Scientist: What is the starting design, and how does it sit on its target?

Colleague: It is a 64-residue minibinder against a DUF983 domain-containing protein from Candidatus Paracaedibacteraceae. Its two helices lie along the target's largely hydrophobic helices, with salt bridges at both ends. All structures and outcomes here are computational predictions, and none comes from an assay.

Scientist: The target sequence is: MTTPLPTTLKRGFLRTCPSCGQAKMFNGYLKIQDQCGKCNLDFDSIRSDDAPAYFTIAIVGHIVLPAASYVEFTYSPSLMTHILVWPPVITGLTLGLLPYIKGMMMAVTWVVKGRKKN

The binder starts as: NILFELFKYFYSEAPKTYKIAKKIIKELEDDDDDEDEVELKAVIIANILLIIKIIIKLKELKHQ

Folding the sequences together gives this model.
């Protein structure tokens, strides 16, 4: 119950139970289980709304926006070149980040709700 | 600082772009109730649109 906040957030980021850290929250890529198999934490009660989406957009933007600015100032490619290049980059970054951001946001939600399991 | 102005624009446009992308995906995926996949697709599309908007704005600023 007194787990340090950094440890709780790390558990969420690694897609494990924020309370015990001994079971996975996800059944598959983004599918969230109903509850922890070890400590019975109700994962459905700590599910975030759109927050993981907004944070993922911001993080990907912080990577891609400076990179796109650099490419535009250095090479000045056509708009069509940007349209062909950035979708694969953004897709890859989002696929790698979203499940981890979602897990972390569930840990935050659990902490905000008072760290209640039952 | 031009990078700062681009980030301001990005953050102002991100919520509405995401909502539009999510709405469009839900209309196109009429039998898919998996909210997690809609979320993934909406984030990808929103970021692509946002980066394109940023590039258009950047090209406009270069011509001023």

The first mutant changes binder Phe7 to Tyr, Asp36 to Glu and Val43 to Thr. What do the original residues touch?

Colleague: On the target, Phe7 meets His62, Leu65 and Pro66; Asp36 meets Leu30 and pairs with Arg47 and Lys102; Val43 sits among Ala53, Thr56, Ile57 and Thr94. Predicted binding is essentially unchanged. Tyr7 adds a hydrogen bond to the backbone of target His62, while Glu36 loses Lys102 and Thr43 loses Ala53. Gains and losses may cancel, and the starting design remains the incumbent, our best so far.

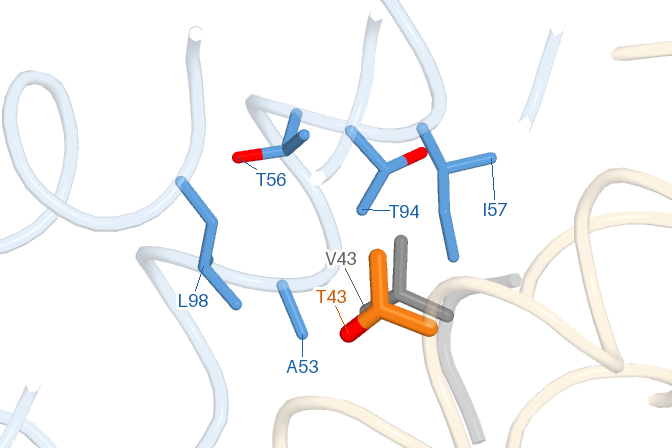
Val43 to Thr near target Thr56, Ile57 and Thr94, with the old side chain gray, the new one orange and target residues blue. Throughout, dashed lines are the polar contacts of just the one model drawn; the text counts only contacts that most of the models share.

Scientist: What about Glu39 to Ala, in the second helix?

Colleague: Glu39 touches target Ala53 and forms a salt bridge with Lys102. The substitution is predicted to be harmless, though no improvement. Ala39 makes no lasting contact, so that bridge seems dispensable, perhaps because binder Asp36 also pairs with Lys102.

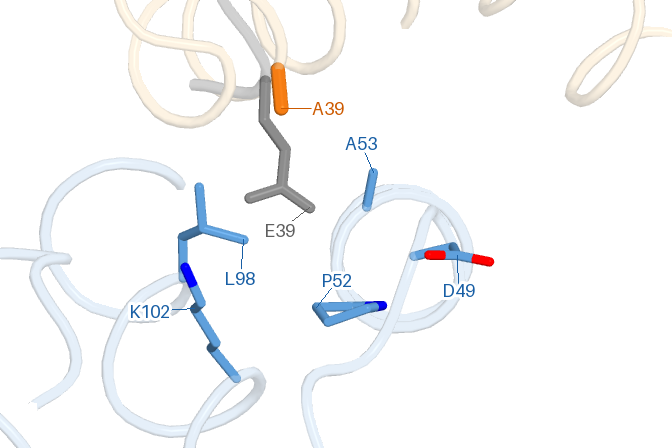
Glu39 to Ala, with target Ala53 and Lys102.

Scientist: And Lys22 to Arg, in the first helix?

Colleague: Lys22 pairs with target Asp50. The swap is expected neither to help nor to hurt. Arg22 keeps the charge but only grazes Asp50, suggesting that this bridge contributes little.

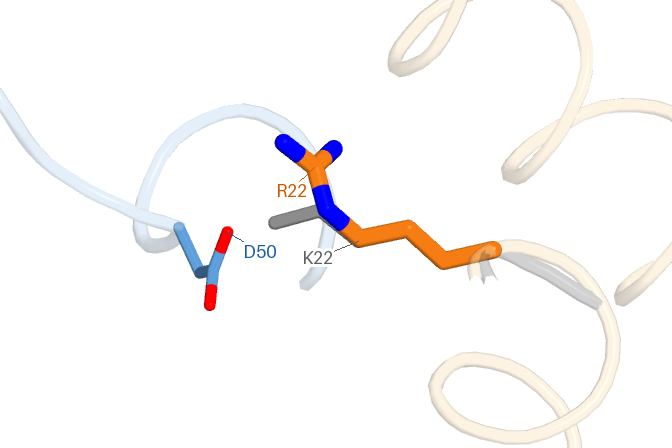
Lys22 to Arg beside target Asp50.

Scientist: How does Ile52 to Leu fare?

Colleague: Ile52 rests against target Ile83. The modelled interface is about as good as before. Leu52 reaches target His82 as well, while binder Ile55 loses target Leu79, so the similar side chain seems merely to redistribute the packing.

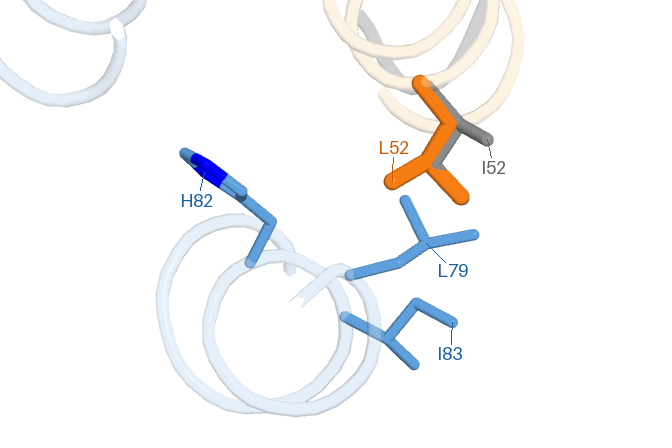
Ile52 to Leu near target Leu79, His82 and Ile83.

Scientist: What does Lys59 to Gln do?

Colleague: Lys59 pairs with target Glu72, touches Leu79 and hydrogen-bonds to the backbone of Pro77. Expected affinity holds level. Gln59 only brushes Glu72 and Pro77, but binder Lys62 may be enough to satisfy that acid.

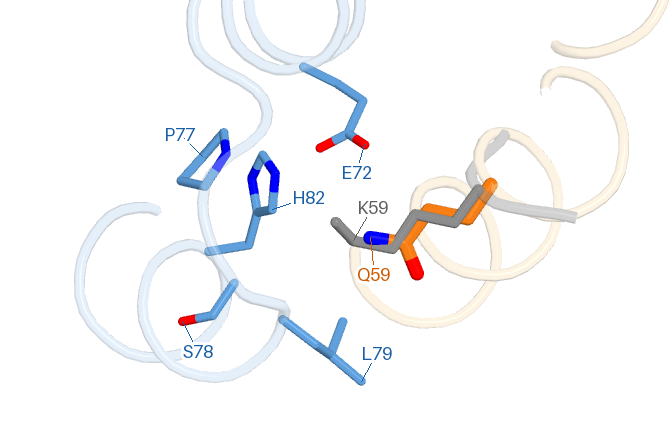
Lys59 to Gln near target Glu72, Pro77 and Leu79.

Scientist: And its neighbour, Leu58 to Gln?

Colleague: Leu58 lies against target Ser69, Glu72 and Phe73. No real change in binding is predicted. Gln58 gives up Phe73 but hydrogen-bonds to Ser69, while binder Lys62 loses its bridge to Glu72. This partly polar patch apparently accepts either chemistry. The starting design is still the incumbent.

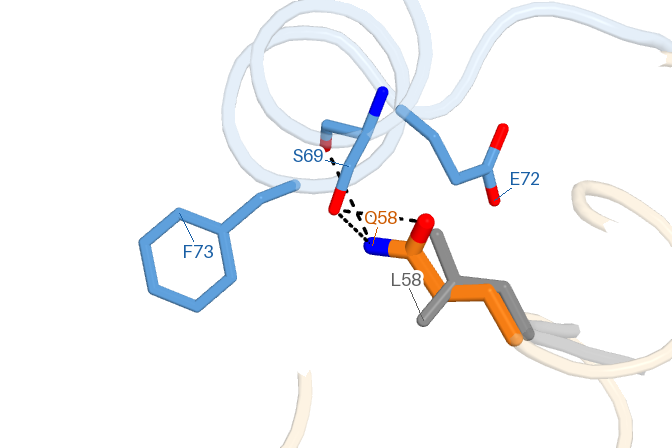
Leu58 to Gln, with target Ser69, Glu72 and Phe73.

Scientist: What happens with Asp36 to Glu, Val43 to Arg and Ile48 to Val together?

Colleague: Asp36 bridges to target Arg47 and Lys102, Val43 sits between the target's helices, and Ile48 touches target Pro87 and Ile90. This mutant is predicted to impair binding. Val48 keeps its partners, but Glu36 loses its bridges, and Arg43 trades Thr94 for Leu98. Binder Glu39 also leaves Lys102 and ends up near the like-charged target Asp50. A long, charged arginine may fit this mostly nonpolar site poorly, though its effect is not isolated.

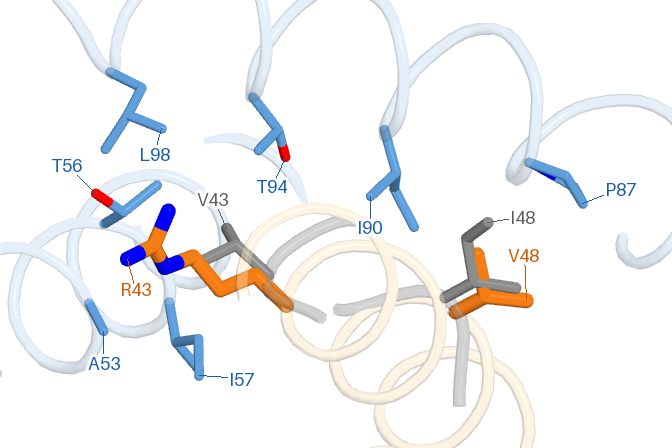
Val43 to Arg and Ile48 to Val, with target Ala53, Thr56, Ile57, Pro87 and Ile90.

Scientist: How about Ile51 to Phe?

Colleague: Ile51, midway along the second helix, contacts target Val64, Leu65, Trp86 and Ile90. The substitution is expected to enhance affinity, and this mutant becomes the incumbent. Phe51 exchanges Leu65 for His82 and keeps the rest. The larger ring probably fills this hydrophobic, partly aromatic site better. Farther away, binder Asp36 gains a hydrogen bond to the backbone of target Ile32.

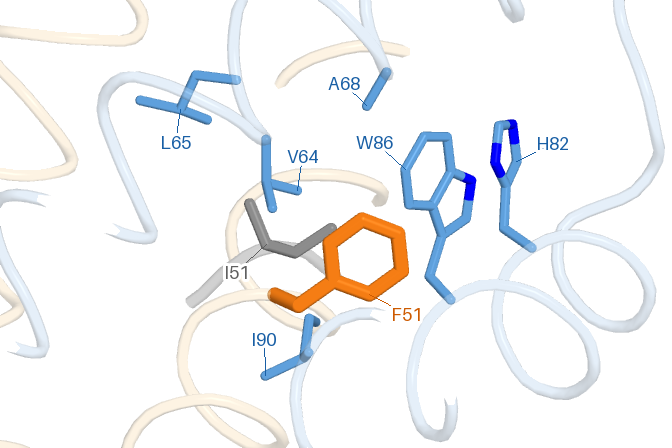
Ile51 to Phe among target Val64, His82, Trp86 and Ile90.

Scientist: On that background, what of Tyr18 to Glu, Glu39 to Arg and Lys62 to Met?

Colleague: Tyr18 hydrogen-bonds to target Asp50 and covers Ala53, Tyr54 and Ile57. Glu39 pairs with target Lys102. Lys62 bonds to target Glu72 and Ser76 and touches Phe73. The modelled interface deteriorates sharply, so the incumbent stays. Glu18 retains only Ile57 and Met62 only Phe73, although Arg39 finds bridges to target Asp49 and Asp50. Stripping contacts from both ends plausibly outweighs that gain, but the blame cannot be divided.

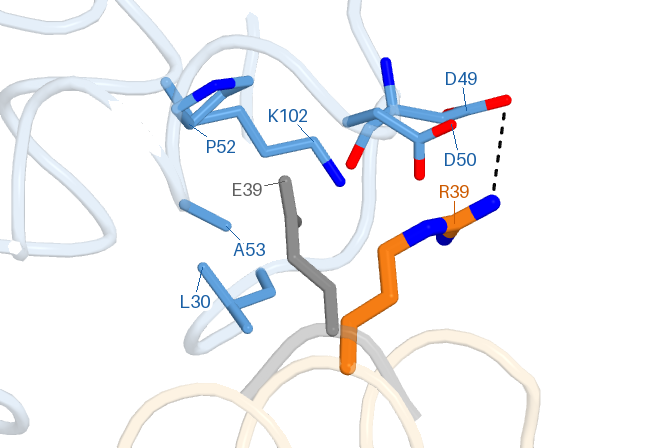
Glu39 to Arg near target Asp49, Asp50 and Lys102.

Scientist: What about Ile55 to Val?

Colleague: Ile55 touches target Leu79 and His82. Shortening it leaves predicted affinity about the same. Val55 reaches both, so the extra carbon seems unnecessary.

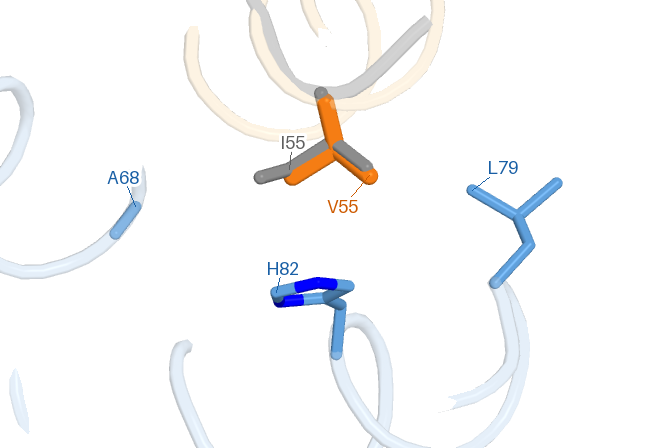
Ile55 to Val beside target Leu79 and His82.

Scientist: And Ile54 to Leu?

Colleague: Ile54 leans on target Leu65. This is predicted to be neither helpful nor harmful. Leu54 keeps that contact, so either branching pattern appears to serve. Neither this nor the valine is carried forward.

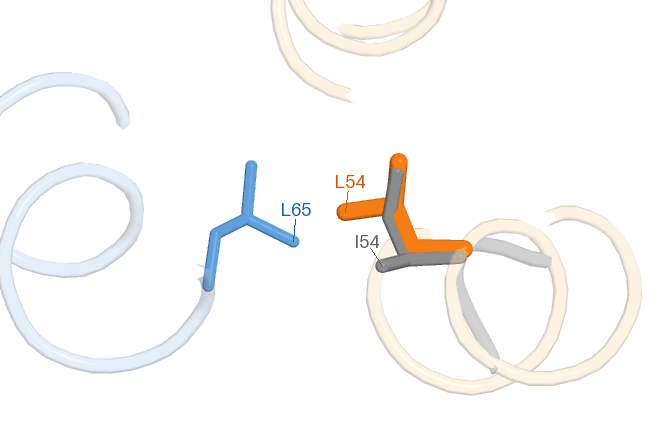
Ile54 to Leu next to target Leu65.

Scientist: In the first helix, how does Phe10 to His turn out?

Colleague: Phe10 lies over target Ile57, Ala58, Gly61 and Leu65. The substitution is predicted to improve binding, and it joins Phe51 in the incumbent. His10 keeps all but Ala58. Binder Leu3 and Leu6 now meet target Leu65, and Leu3 also reaches Pro66, while binder Tyr11 loses target His62. Histidine shows no new hydrogen bond, so perhaps the smaller ring lets the helix settle differently.

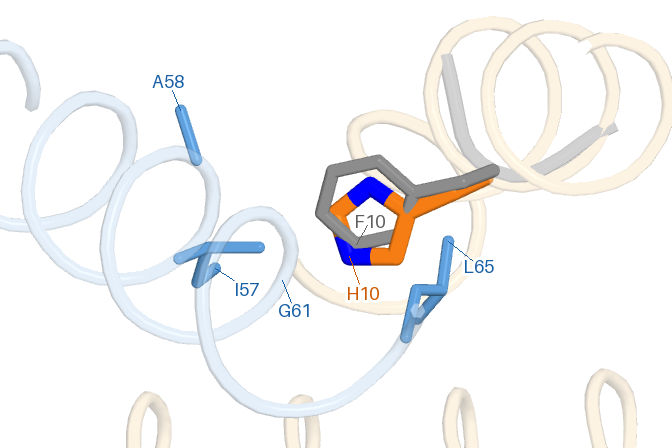
Phe10 to His, with target Ile57, Ala58, Gly61 and Leu65.

Scientist: What does Asp36 to Glu do by itself?

Colleague: Asp36 now touches target Leu30 and Lys31, bonds to the Ile32 backbone and pairs with Arg47 and Lys102. Binding is predicted to stay much the same, and Asp remains. Glu36 keeps only Leu30 and Lys31. The contacts don't explain why losing those polar links costs so little.

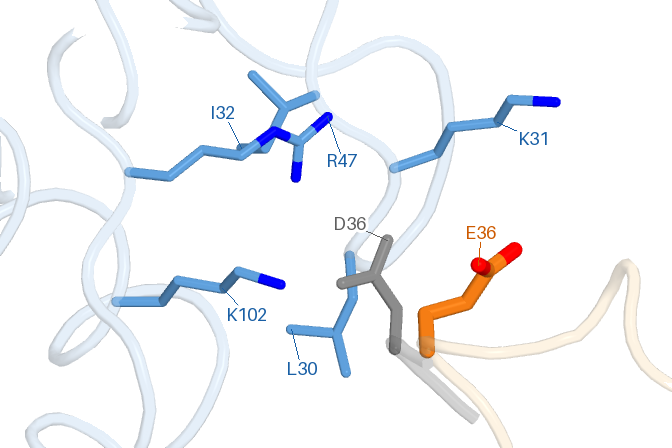
Asp36 to Glu near target Leu30, Lys31, Ile32, Arg47 and Lys102.

Scientist: What about combining Asp34 to Glu, Ile48 to Ala and Leu58 to Val?

Colleague: Asp34, in the binder's loop, pairs with target Lys31. Ile48 touches target Pro87, and Leu58 target Glu72. Together the substitutions are expected to reduce affinity greatly, and they are dropped. Glu34 and Ala48 lose their hold on the target, though Val58 touches Glu72 and Phe73. Binder Leu3 and Ile44 also lose packing. The gap left by alanine and valine's weak preference for helices are possible causes, neither tested alone.

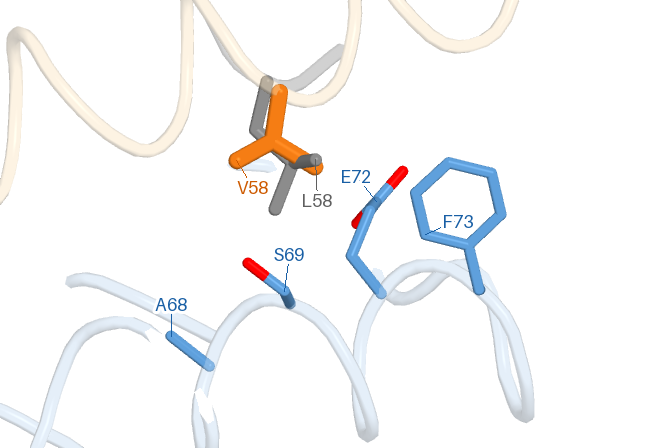
Leu58 to Val near target Glu72 and Phe73.

Scientist: And Ile2 to Val, Glu39 to Lys and Leu40 to Tyr?

Colleague: Ile2 touches target Phe73, Glu39 pairs with target Lys102, and Leu40 sits against target Tyr29, Leu95 and Leu98. The combination is expected to hurt, leaving the incumbent in place. Val2 keeps Phe73, Lys39 switches to Asp49, and Tyr40 touches only Leu30. Binder Asp36 loses its contacts with target Leu30 and Ile32. The bulky tyrosine may disturb this corner, or the charge reversal may be responsible.

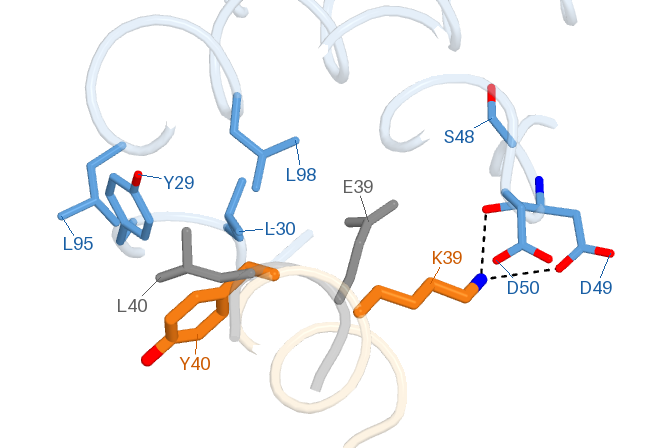
Glu39 to Lys and Leu40 to Tyr, with target Leu30, Asp49, Leu95 and Leu98.

Scientist: How about Leu40 to Gly, Val43 to Thr and Ile56 to Asp?

Colleague: On the target, Leu40 contacts Tyr29, Leu95 and Leu98; Val43 contacts Ala53, Thr56 and Thr94; and Ile56 contacts Leu79. The modelled interface improves, making this mutant the incumbent. Gly40 and Asp56 scarcely reach the target, but Thr43 adds Leu98, and binder Ile44 gains target Leu95. Removing bulk at 40 may let the helix seat closer. The contacts don't fully explain the gain, and no single substitution can be credited.

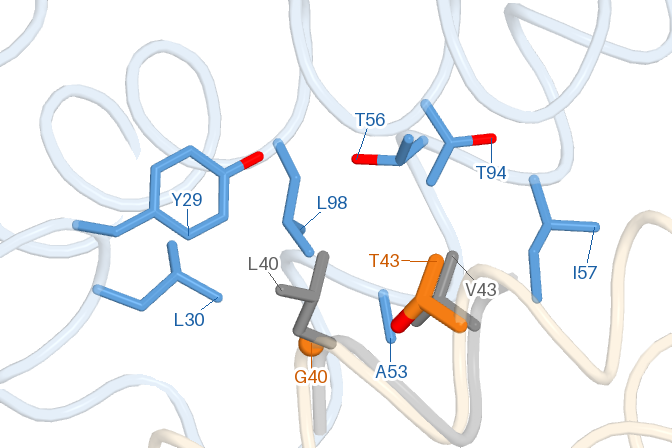
Val43 to Thr and Leu40 to Gly, with target Ala53, Thr56, Thr94 and Leu98.

Scientist: Which design is best overall?

Colleague: That one, which carries His10, Gly40, Thr43, Phe51 and Asp56. It is predicted to bind far better than the start, with a confidently modelled interface.

Its sequence is: NILFELFKYHYSEAPKTYKIAKKIIKELEDDDDDEDEVEGKATIIANILLFIKIIDKLKELKHQ

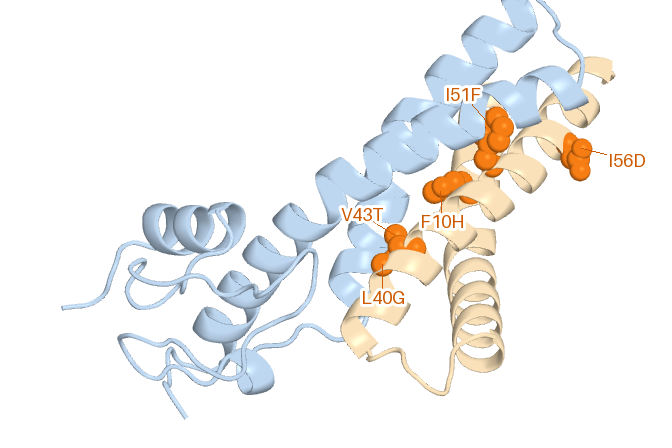
The final complex, with the target pale blue, the binder pale orange and side chains that differ from the start as orange spheres.

Scientist: So what does this target want from a binder?

Colleague: The predictions favor a mostly hydrophobic centre with well-matched side chains. The clearest preferences are Phe at binder position 51, beside target Trp86 and His82, and the compact His ring at 10, over target Gly61. Around them, nonpolar binder residues at 3, 6, 7 and 54 cover target Leu65, while those at 44, 48 and 55 follow the target helix running from Leu79 to Leu95. Position 43 suits a small Val or Thr, and 40 and 56 need not be hydrophobic, at least in that last combination.

Toward the ends, the favored designs keep binder Tyr18 against target Asp50 and Tyr54, binder Lys62 at target Glu72, and acidic residues facing target Lys31, Arg47 and Lys102. The individual salt bridges from binder positions 22, 36, 39 and 59 each look expendable.

The cautions all come from combined substitutions, so they are tentative. The predictions argue against bulky residues at 40 or 43, a positive charge at 39, trimming 48 to Ala along with the changes at 34 and 58, and giving up Tyr18 and Lys62 together.